# Mutating a nanobody against ribosomal protein L11 methyltransferase

The target is ribosomal protein L11 methyltransferase from Gammaproteobacteria, possibly a single domain of it.

Target sequence: MVANILAGPLRELAPIISTLPRQGGHLGLSGVLATQADSVAQAYQEQFTLDPVAEKEEWCRITGVKK

Starting nanobody: QVQLQESGGGLVMTGGSLRLSCAVSGRTDNVAIAAWFRQAPGKEREFVSGMNLNDGGTYSADSVKDRFTISRDKTKNTVYLQMNSLKPEDTAVYYCAAVDATIDTRYDILEFALYWGQGTQVTVSS

Structure prediction before any mutation:
């Protein structure tokens, strides 16, 4: 696996990715630049209750629970 | 550990058709989504079409949804993009992508990893 800049694809695939976890299931998205974390999270916040994102790190992980 | 190899690109006239193939190999047991993206010169890579491999559901960008169809052949581990009614604005490098979805059972978290192919050029001429 090549870790690369994924913010655009994660936003665009959100309608499909969001269908994979069950209600109450947990989501983990890795490899997101901290400067892009809010825009990526916005694509998932309708279908997930998201955990706070730690903004001090260069790379972050977006996590949450499927509504 | 997922490898993707695109093929089927080339030069085609406006109004023509082309079928792209993406051979998926390696550790494919947890590949949950296959998708096509494209990148035209000077533009960002954009989503074209994708498939939830668990239920067969398909999703396409509005600009292509009436013209492009994603499909697969499970016996060959191959995903296709049928492109009809091609226009010059469809000219781009087309990339196959796979989303690996692995459950960490210790934390009950669905982790996603995105893999890319090397791309295949599609050129649509007048």
């Amino acid at each position: 696996m090549v870790a690369n800049i994924l913010a655009g694809p994660l936003r665009e695939l959100a309608p499909i990715i969001s269908t994979l976890p069950r209600q109450g299931g947990h989501l983990g998205l890795s490899g997101v630049l901290a400067t892009q974390a809010d825009s990526v999270a916005q694509a998932y916040q309708e279908q997930f209750t998201l955990d706070p994102v730690a903004e001090k790190e260069e790379w972050c992980r977006i996590t949450g629970v499927k509504k | 550990q997922v490898q993707l190899q695109e093929s089927g690109g080339g030069l085609v006239m406006t109004g023509g058709s082309l079928r792209l193939s993406c051979a998926v190999s390696g550790r494919t047991d947890n590949v949950a989504i296959a998708a096509w993206f494209r990148q035209a010169p000077g533009k960002e890579r954009e989503f074209v079409s994708g498939m939830n491999l668990n239920d067969g559901g398909t999703y396409s960008a509005d600009s292509v949804k009436d013209r492009f169809t994603i499909s697969r052949d499970k016996t060959k581990n191959t995903v296709y993009l049928q492109m009809n009614s091609l226009k010059p604005e469809d000219t781009a490098v087309y990339y196959c992508a796979a989303v690996d979805a692995t459950i960490d059972t210790r934390y009950d978290i669905l982790e996603f990893a995105l893999y890319w192919g090397q791309g295949t050029q599609v050129t649509v001429s007048s």

The site has two parts. A helical face of the target presents nonpolar P9, L13, I16, I17 and L20 alongside polar E12 and T19. Beside it lies a target strand, H26 to S30, with R61 on another strand. The nanobody covers the helical face with framework residues and its binding loops (CDRs), while CDR3 also forms backbone hydrogen bonds to the first strand.

Numbering is sequential along each chain and follows no antibody scheme. Residues belong to the nanobody unless assigned to the target. All structures here are computed, and every verdict on binding comes from a predicted score for the interface, not a measurement.

## Trial 1: L110→V

The CDR3 mutation L110→V leaves computed binding about the same. Leucine rests against target L20 and P21, with backbone hydrogen bonds to target H26 and G28. The shorter valine keeps only the bond to target G28, suggesting that the other contacts are dispensable here. The starting design remains the current lead.

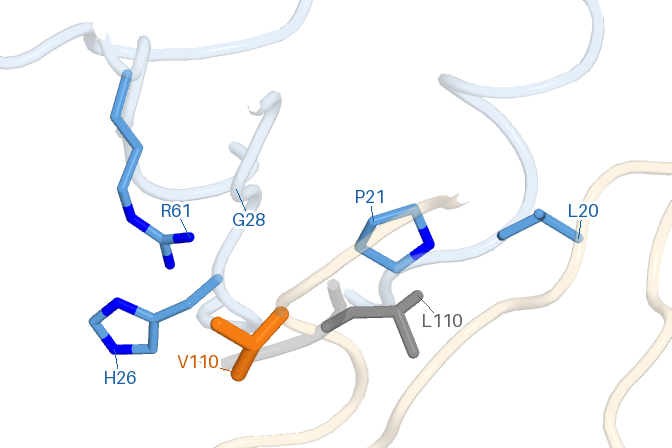
L110→V near target L20, P21, H26 and G28, with the old side chain gray, the new one orange and target residues blue. Each close-up shows one of several predicted models, with close polar atoms joined by dashes; the text goes by what most predictions agree on, which may be fewer bonds.

## Trial 2: E111→Y

With E111→Y in CDR3, the design ranks about level with the current lead, which stays. Glutamate forms a salt bridge with target R61, whereas tyrosine only grazes target G28 and S30. The charge pair appears to contribute little, as is common when water competes for both partners.

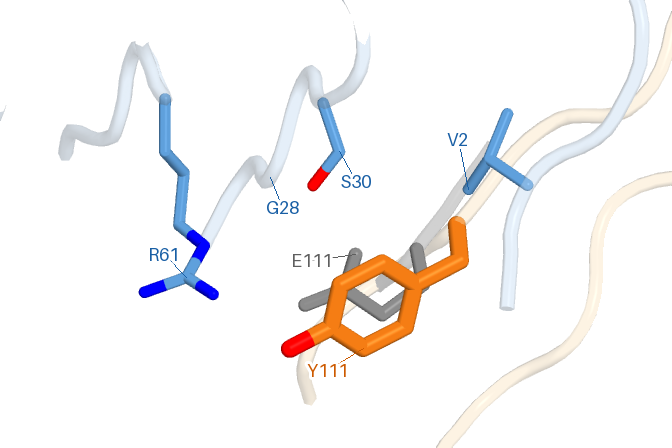
E111→Y beside target G28, S30 and R61.

## Trial 3: N52→L, N54→I, D108→L

Combining N52→L and N54→I in CDR2 with D108→L in CDR3 gives a poorer predicted binder. N52 originally hydrogen-bonds to target T19, while N54 and D108 brush target L20 and H26, respectively. Leucine's side chain cannot make that hydrogen bond, which may matter, but the model cannot place the variant reliably.

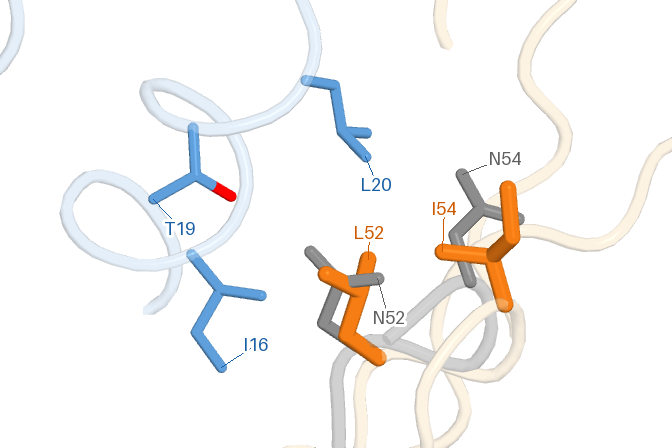
N52→L and N54→I with target I16, T19 and L20.

## Trial 4: I109→T, F112→H, A113→Y

After the CDR3 mutations I109→T, F112→H and A113→Y, computed binding goes down sharply. In the current lead, I109 leans on target H26, F112 nestles among target I17, L20, L27 and L29, and A113 has no stable partner. Two nonpolar side chains become polar and a small one becomes bulky. Without a trustworthy pose, these effects cannot be separated.

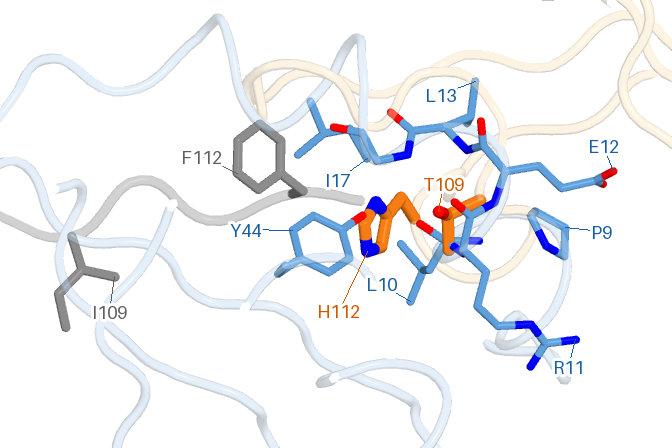
F112→H and I109→T, with the variant laid onto the earlier pose, near target P9, L13 and I17.

## Trial 5: G50→M, Y59→F, L114→V

The variant carrying G50→M, Y59→F and L114→V ranks far lower. Beforehand, Y59 in CDR2 lies against target I16, which G50 just reaches, and L114 in CDR3 meets target L6 and P9. Crowding at 50 or shortened reach at 114 could be responsible, although the new arrangement is too uncertain to tell.

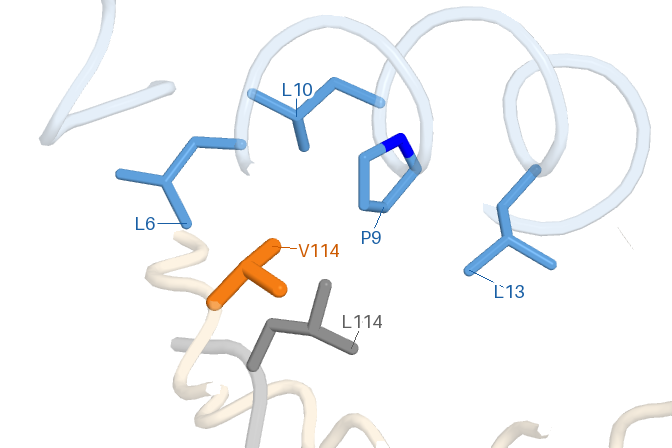
L114→V beside target L6, P9, L10 and L13.

## Trial 6: A32→V, I109→N, E111→P

Together, A32→V, I109→N and E111→P make little difference to computed binding, so the current lead stands. In CDR1, valine preserves alanine's contact with target L20. N109 gives up the packing against target H26, and P111 loses the salt bridge to target R61. As in trial 2, that bridge seems expendable.

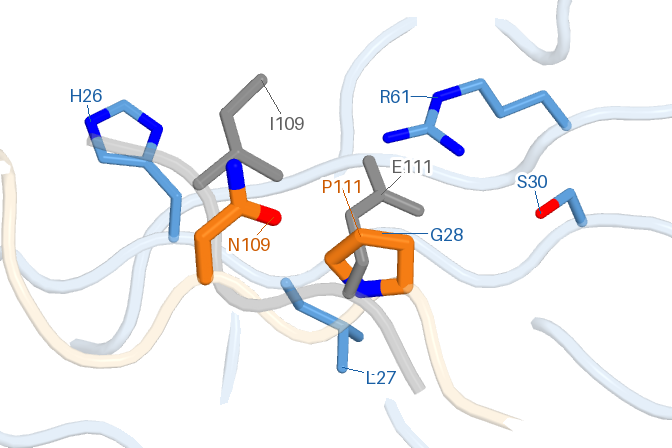
I109→N and E111→P near target H26, G28 and R61.

## Trial 7: A32→T, A113→Y, L114→W

A design with A32→T, A113→Y and L114→W is less likely to bind, by the model. Threonine adds a hydroxyl where A32 meets target L20, and tryptophan adds bulk where L114 meets target L6 and P9. With tyrosine next door, the loop may be overcrowded, but no dependable pose emerges to confirm this.

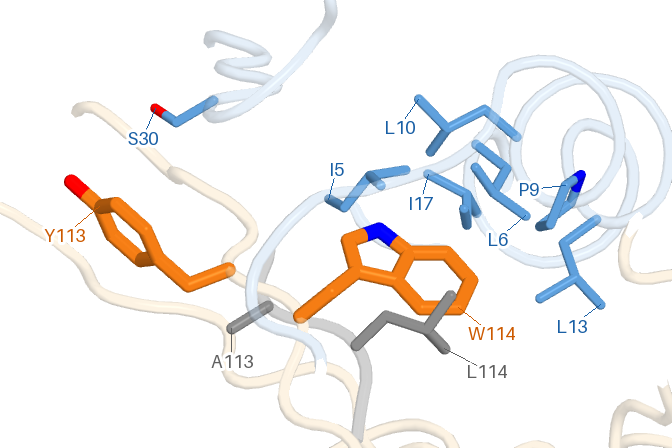
L114→W and A113→Y with target I5, L6 and P9.

## Trial 8: G50→R, Y59→N, L110→F

The combination G50→R, Y59→N and L110→F is inferior by the score. F110 preserves leucine's contacts, and R50 reaches target L13, but N59 lets go of target I16. Elsewhere, F47 loses target L13 and I16, and I33 loses target L20. A long, charged arginine may disturb this nonpolar packing, though the loss of the Y59 ring could also contribute.

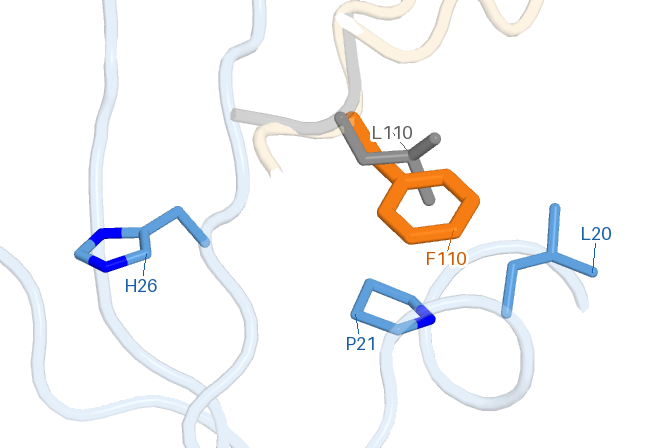
L110→F beside target L20, P21 and H26.

## Trial 9: F112→H

With F112→H alone, computed binding goes up, and this variant becomes the current lead. Phenylalanine contacts target I17, L20, L27 and L29 and shares a backbone hydrogen bond with target G28. The more polar histidine holds no lasting contact, so the contacts do not explain the gain. Evidently this mutation alone does not account for the drop in trial 4.

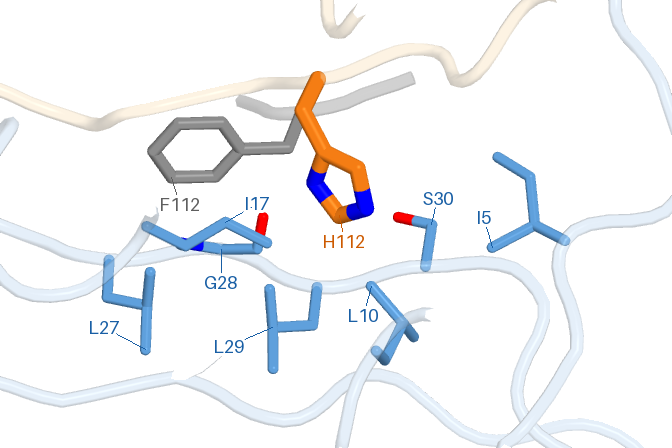
F112→H near target I17, L27, G28 and L29.

## Trial 10: Y59→M, H112→M, A113→L

Introducing Y59→M, H112→M and A113→L yields a design that ranks lower. M59 keeps target I16 and adds target P15. At the previously unengaged positions, M112 meets target I17 and L29, and L113 skims target I5. Added nonpolar contact is thus no guarantee of improvement, and the cause of the decline is unclear.

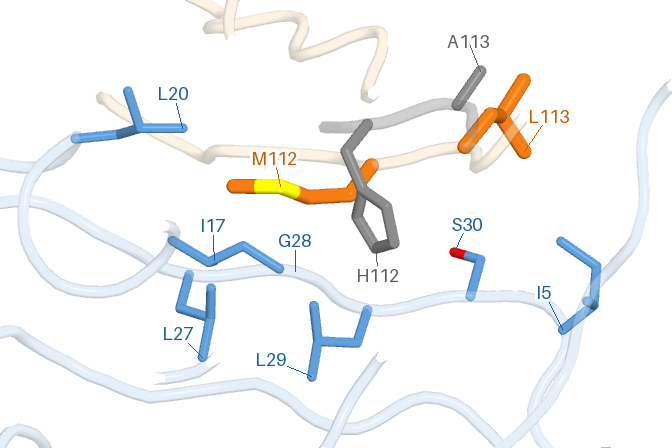
H112→M and A113→L with target I5, I17 and L29.

## Trial 11: D108→G, E111→Y, H112→F

The mutations D108→G, E111→Y and H112→F produce a poorer predicted binder. In a shifted pose, the restored phenylalanine regains target I17, L20 and L27. G108 comes just within reach of target H26, and Y111 grazes target G28 as well as S30. The result agrees with trial 9 without isolating phenylalanine.

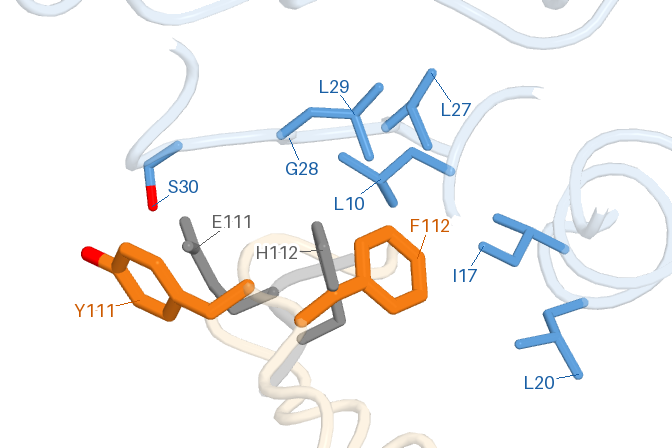
H112→F and E111→Y near target I17, L20, L27 and S30.

## Trial 12: H112→S

Under H112→S, computed binding is essentially unchanged, and the current lead keeps histidine. The pose moves, but neither residue engages the target steadily. In this setting, the histidine ring seems to offer nothing that a small polar side chain cannot.

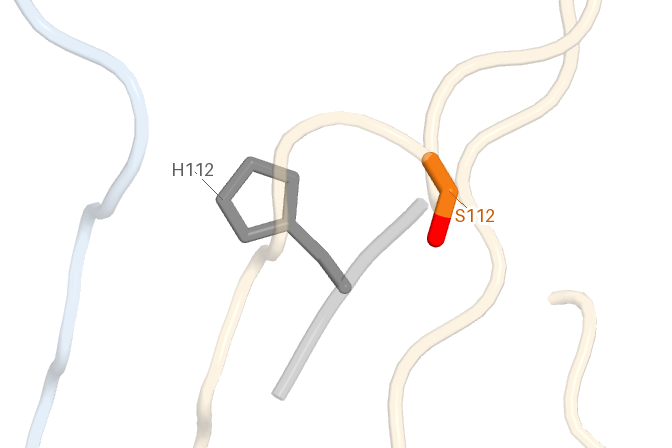
H112→S, with the old binder laid onto the new pose and no target residue close enough to draw.

## Trial 13: G50→W, L114→I, Y115→L

With G50→W, L114→I and Y115→L, the design is far less likely to bind, by the model. I114 retains target P9, and position 115 stays unengaged. W50 presses against target L13 and I16, and the pose shifts. N52 and V99 gain packing on target I16 and I17, respectively, but N52 loses its hydrogen bond to target T19. F47 loses both target I16 and its backbone hydrogen bond to target E12. As in trial 8, bulk at 50 may displace useful neighbors.

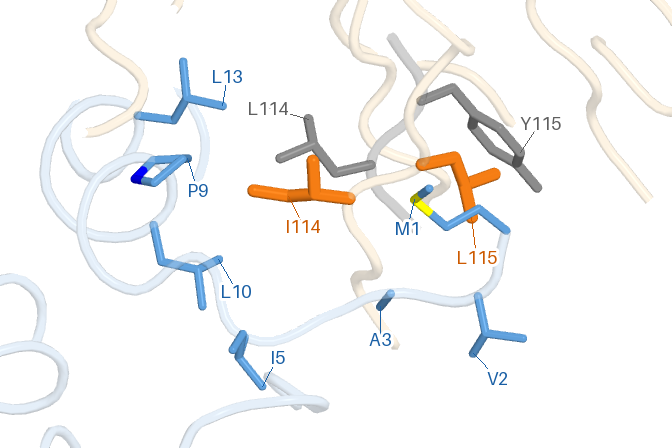
L114→I and Y115→L beside target I5, P9 and L13.

## Trial 14: D55→N, E111→Y, H112→F

When D55→N, E111→Y and H112→F are combined, computed binding goes down. Position 55 in CDR2 remains unengaged. Y111 gains packing on target G28 and R61 and a hydrogen bond to the latter, while F112 recovers all its original contacts. These gains do not explain the decline, although it echoes trial 11, which shares both aromatic mutations.

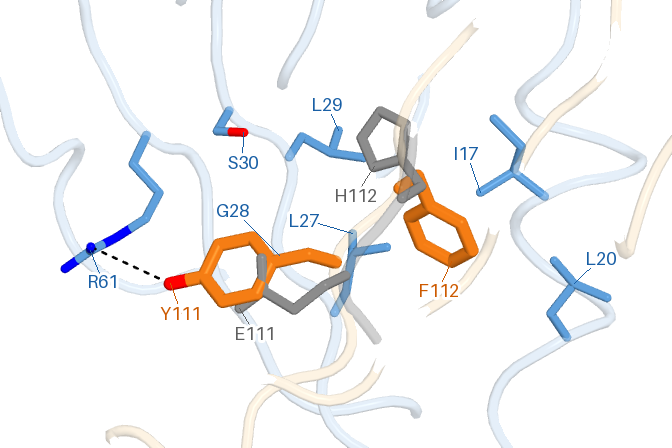
H112→F and E111→Y with target I17, L27, G28 and R61.

## Trial 15: D108→G, I109→T, H112→L

The set D108→G, I109→T and H112→L is superior by the score, and all three mutations enter the current lead. None of the replaced residues holds a steady contact. Now G108 brushes target H26, T109 rests against it, and L112 meets target I17 and L27. Glycine may let the loop settle, and leucine plausibly suits the nonpolar patch between helix and strand.

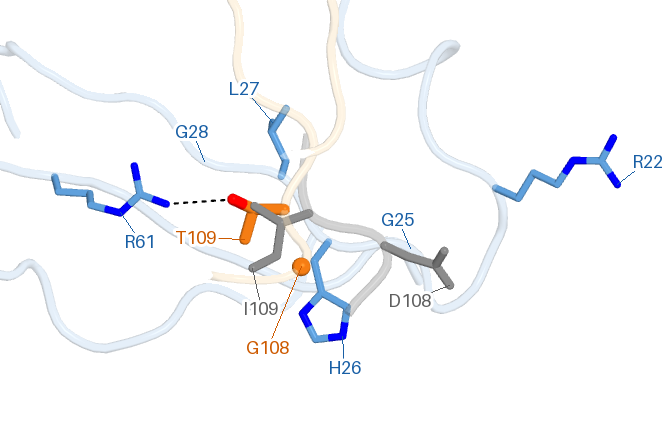
I109→T and D108→G near target G25, H26 and L27.

## Trial 16: L112→H

The single reversal L112→H ranks far lower. Contact with target I17 and L27 disappears, the pose changes, and T109 parts from target H26. Leucine therefore appears to anchor this version of the loop. Set against trial 9, this shows that histidine's merit depends on what it replaces and probably on its neighbors.

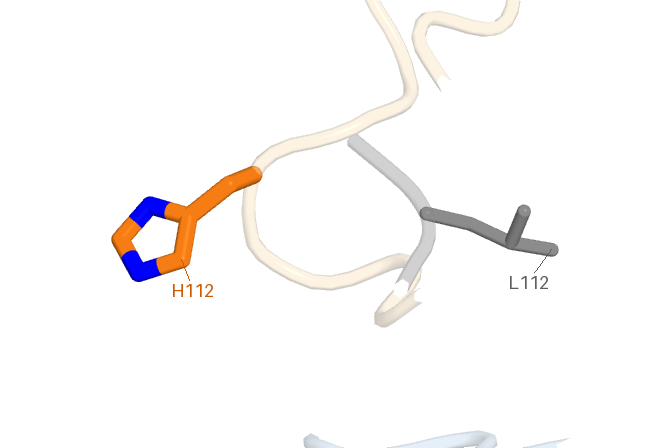
L112→H, with the old binder superimposed on the new pose and no target residue within drawing range.

## Trial 17: G57→L, E111→P, L112→H

Making G57→L, E111→P and L112→H together gives a better predicted binder, which becomes the current lead. L57 adds a CDR2 contact with target T19. P111 trades the salt bridge to target R61 for packing on target L27 and L29, while H112 leaves target I17 and L27 to skim target A3, N4 and I5.

As the pose shifts, N52 gains a hydrogen bond to the target T19 backbone, Y59 reaches target P15, and F37 exchanges target P9 for E12. T109 and L110 lose their packing on target H26 and L20, respectively. Proline may take over leucine's anchoring role, but its effect cannot be separated from that of L57.

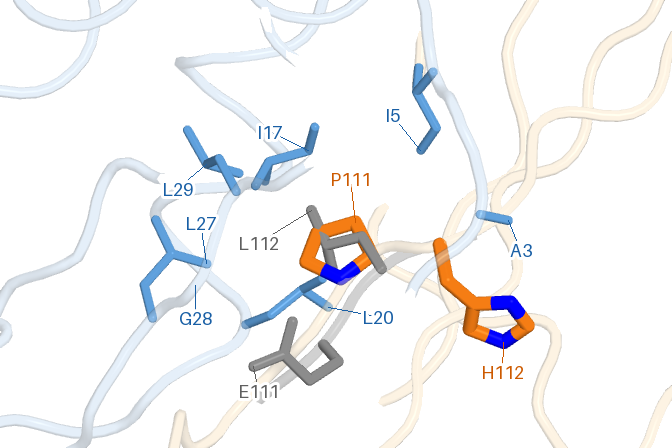
L112→H and E111→P with target A3, I5, L27 and L29.

## What this target wants from a binder

The best design overall comes from trial 17. It ranks far higher than the start and carries G57→L, D108→G, I109→T, E111→P and F112→H.

Final nanobody: QVQLQESGGGLVMTGGSLRLSCAVSGRTDNVAIAAWFRQAPGKEREFVSGMNLNDGLTYSADSVKDRFTISRDKTKNTVYLQMNSLKPEDTAVYYCAAVDATIDTRYGTLPHALYWGQGTQVTVSS

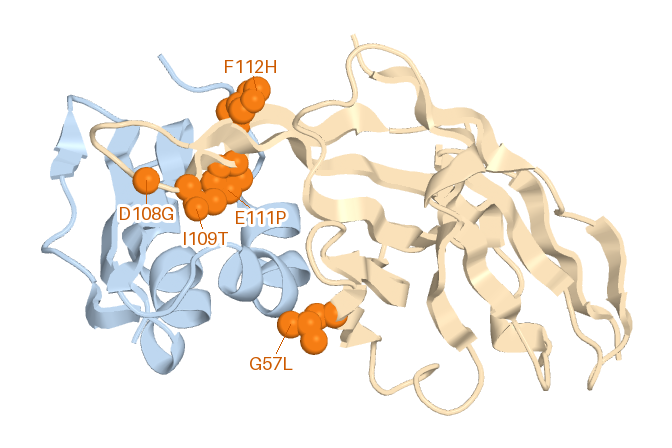
The final complex, with the target pale blue, the binder pale orange and side chains that differ from the start as orange spheres.

On the helical face, the predictions favor nonpolar cover. Aliphatic A32 and I33 meet target L20, and aromatic F37, F47 and Y59 span target L13 to I16. Target T19 takes hydrogen bonds from polar N52 and packing from L57. These preferences rest on modelled contacts and combined mutations, since none of these positions is varied alone.

Along the strand, the predictions favor backbone pairing with compact side chains nearby. Y107 and T109 bond to the target G28 backbone, T109 also pairs with target H26, and Y107 engages target R61. P111 covers target L27 and L29, while L114 reaches target I5 and P9. A salt bridge from 111 appears optional. Position 112 depends on context: histidine outranks phenylalanine in the starting loop, whereas leucine far outranks histidine alongside G108, T109 and E111.

The predictions disfavor every tested combination that enlarges G50 or A113, or replaces N52, Y59 or L114, though none isolates the cause. They also caution against adding hydrophobic bulk merely to gain contacts, especially where it may dislodge F47 from the helix.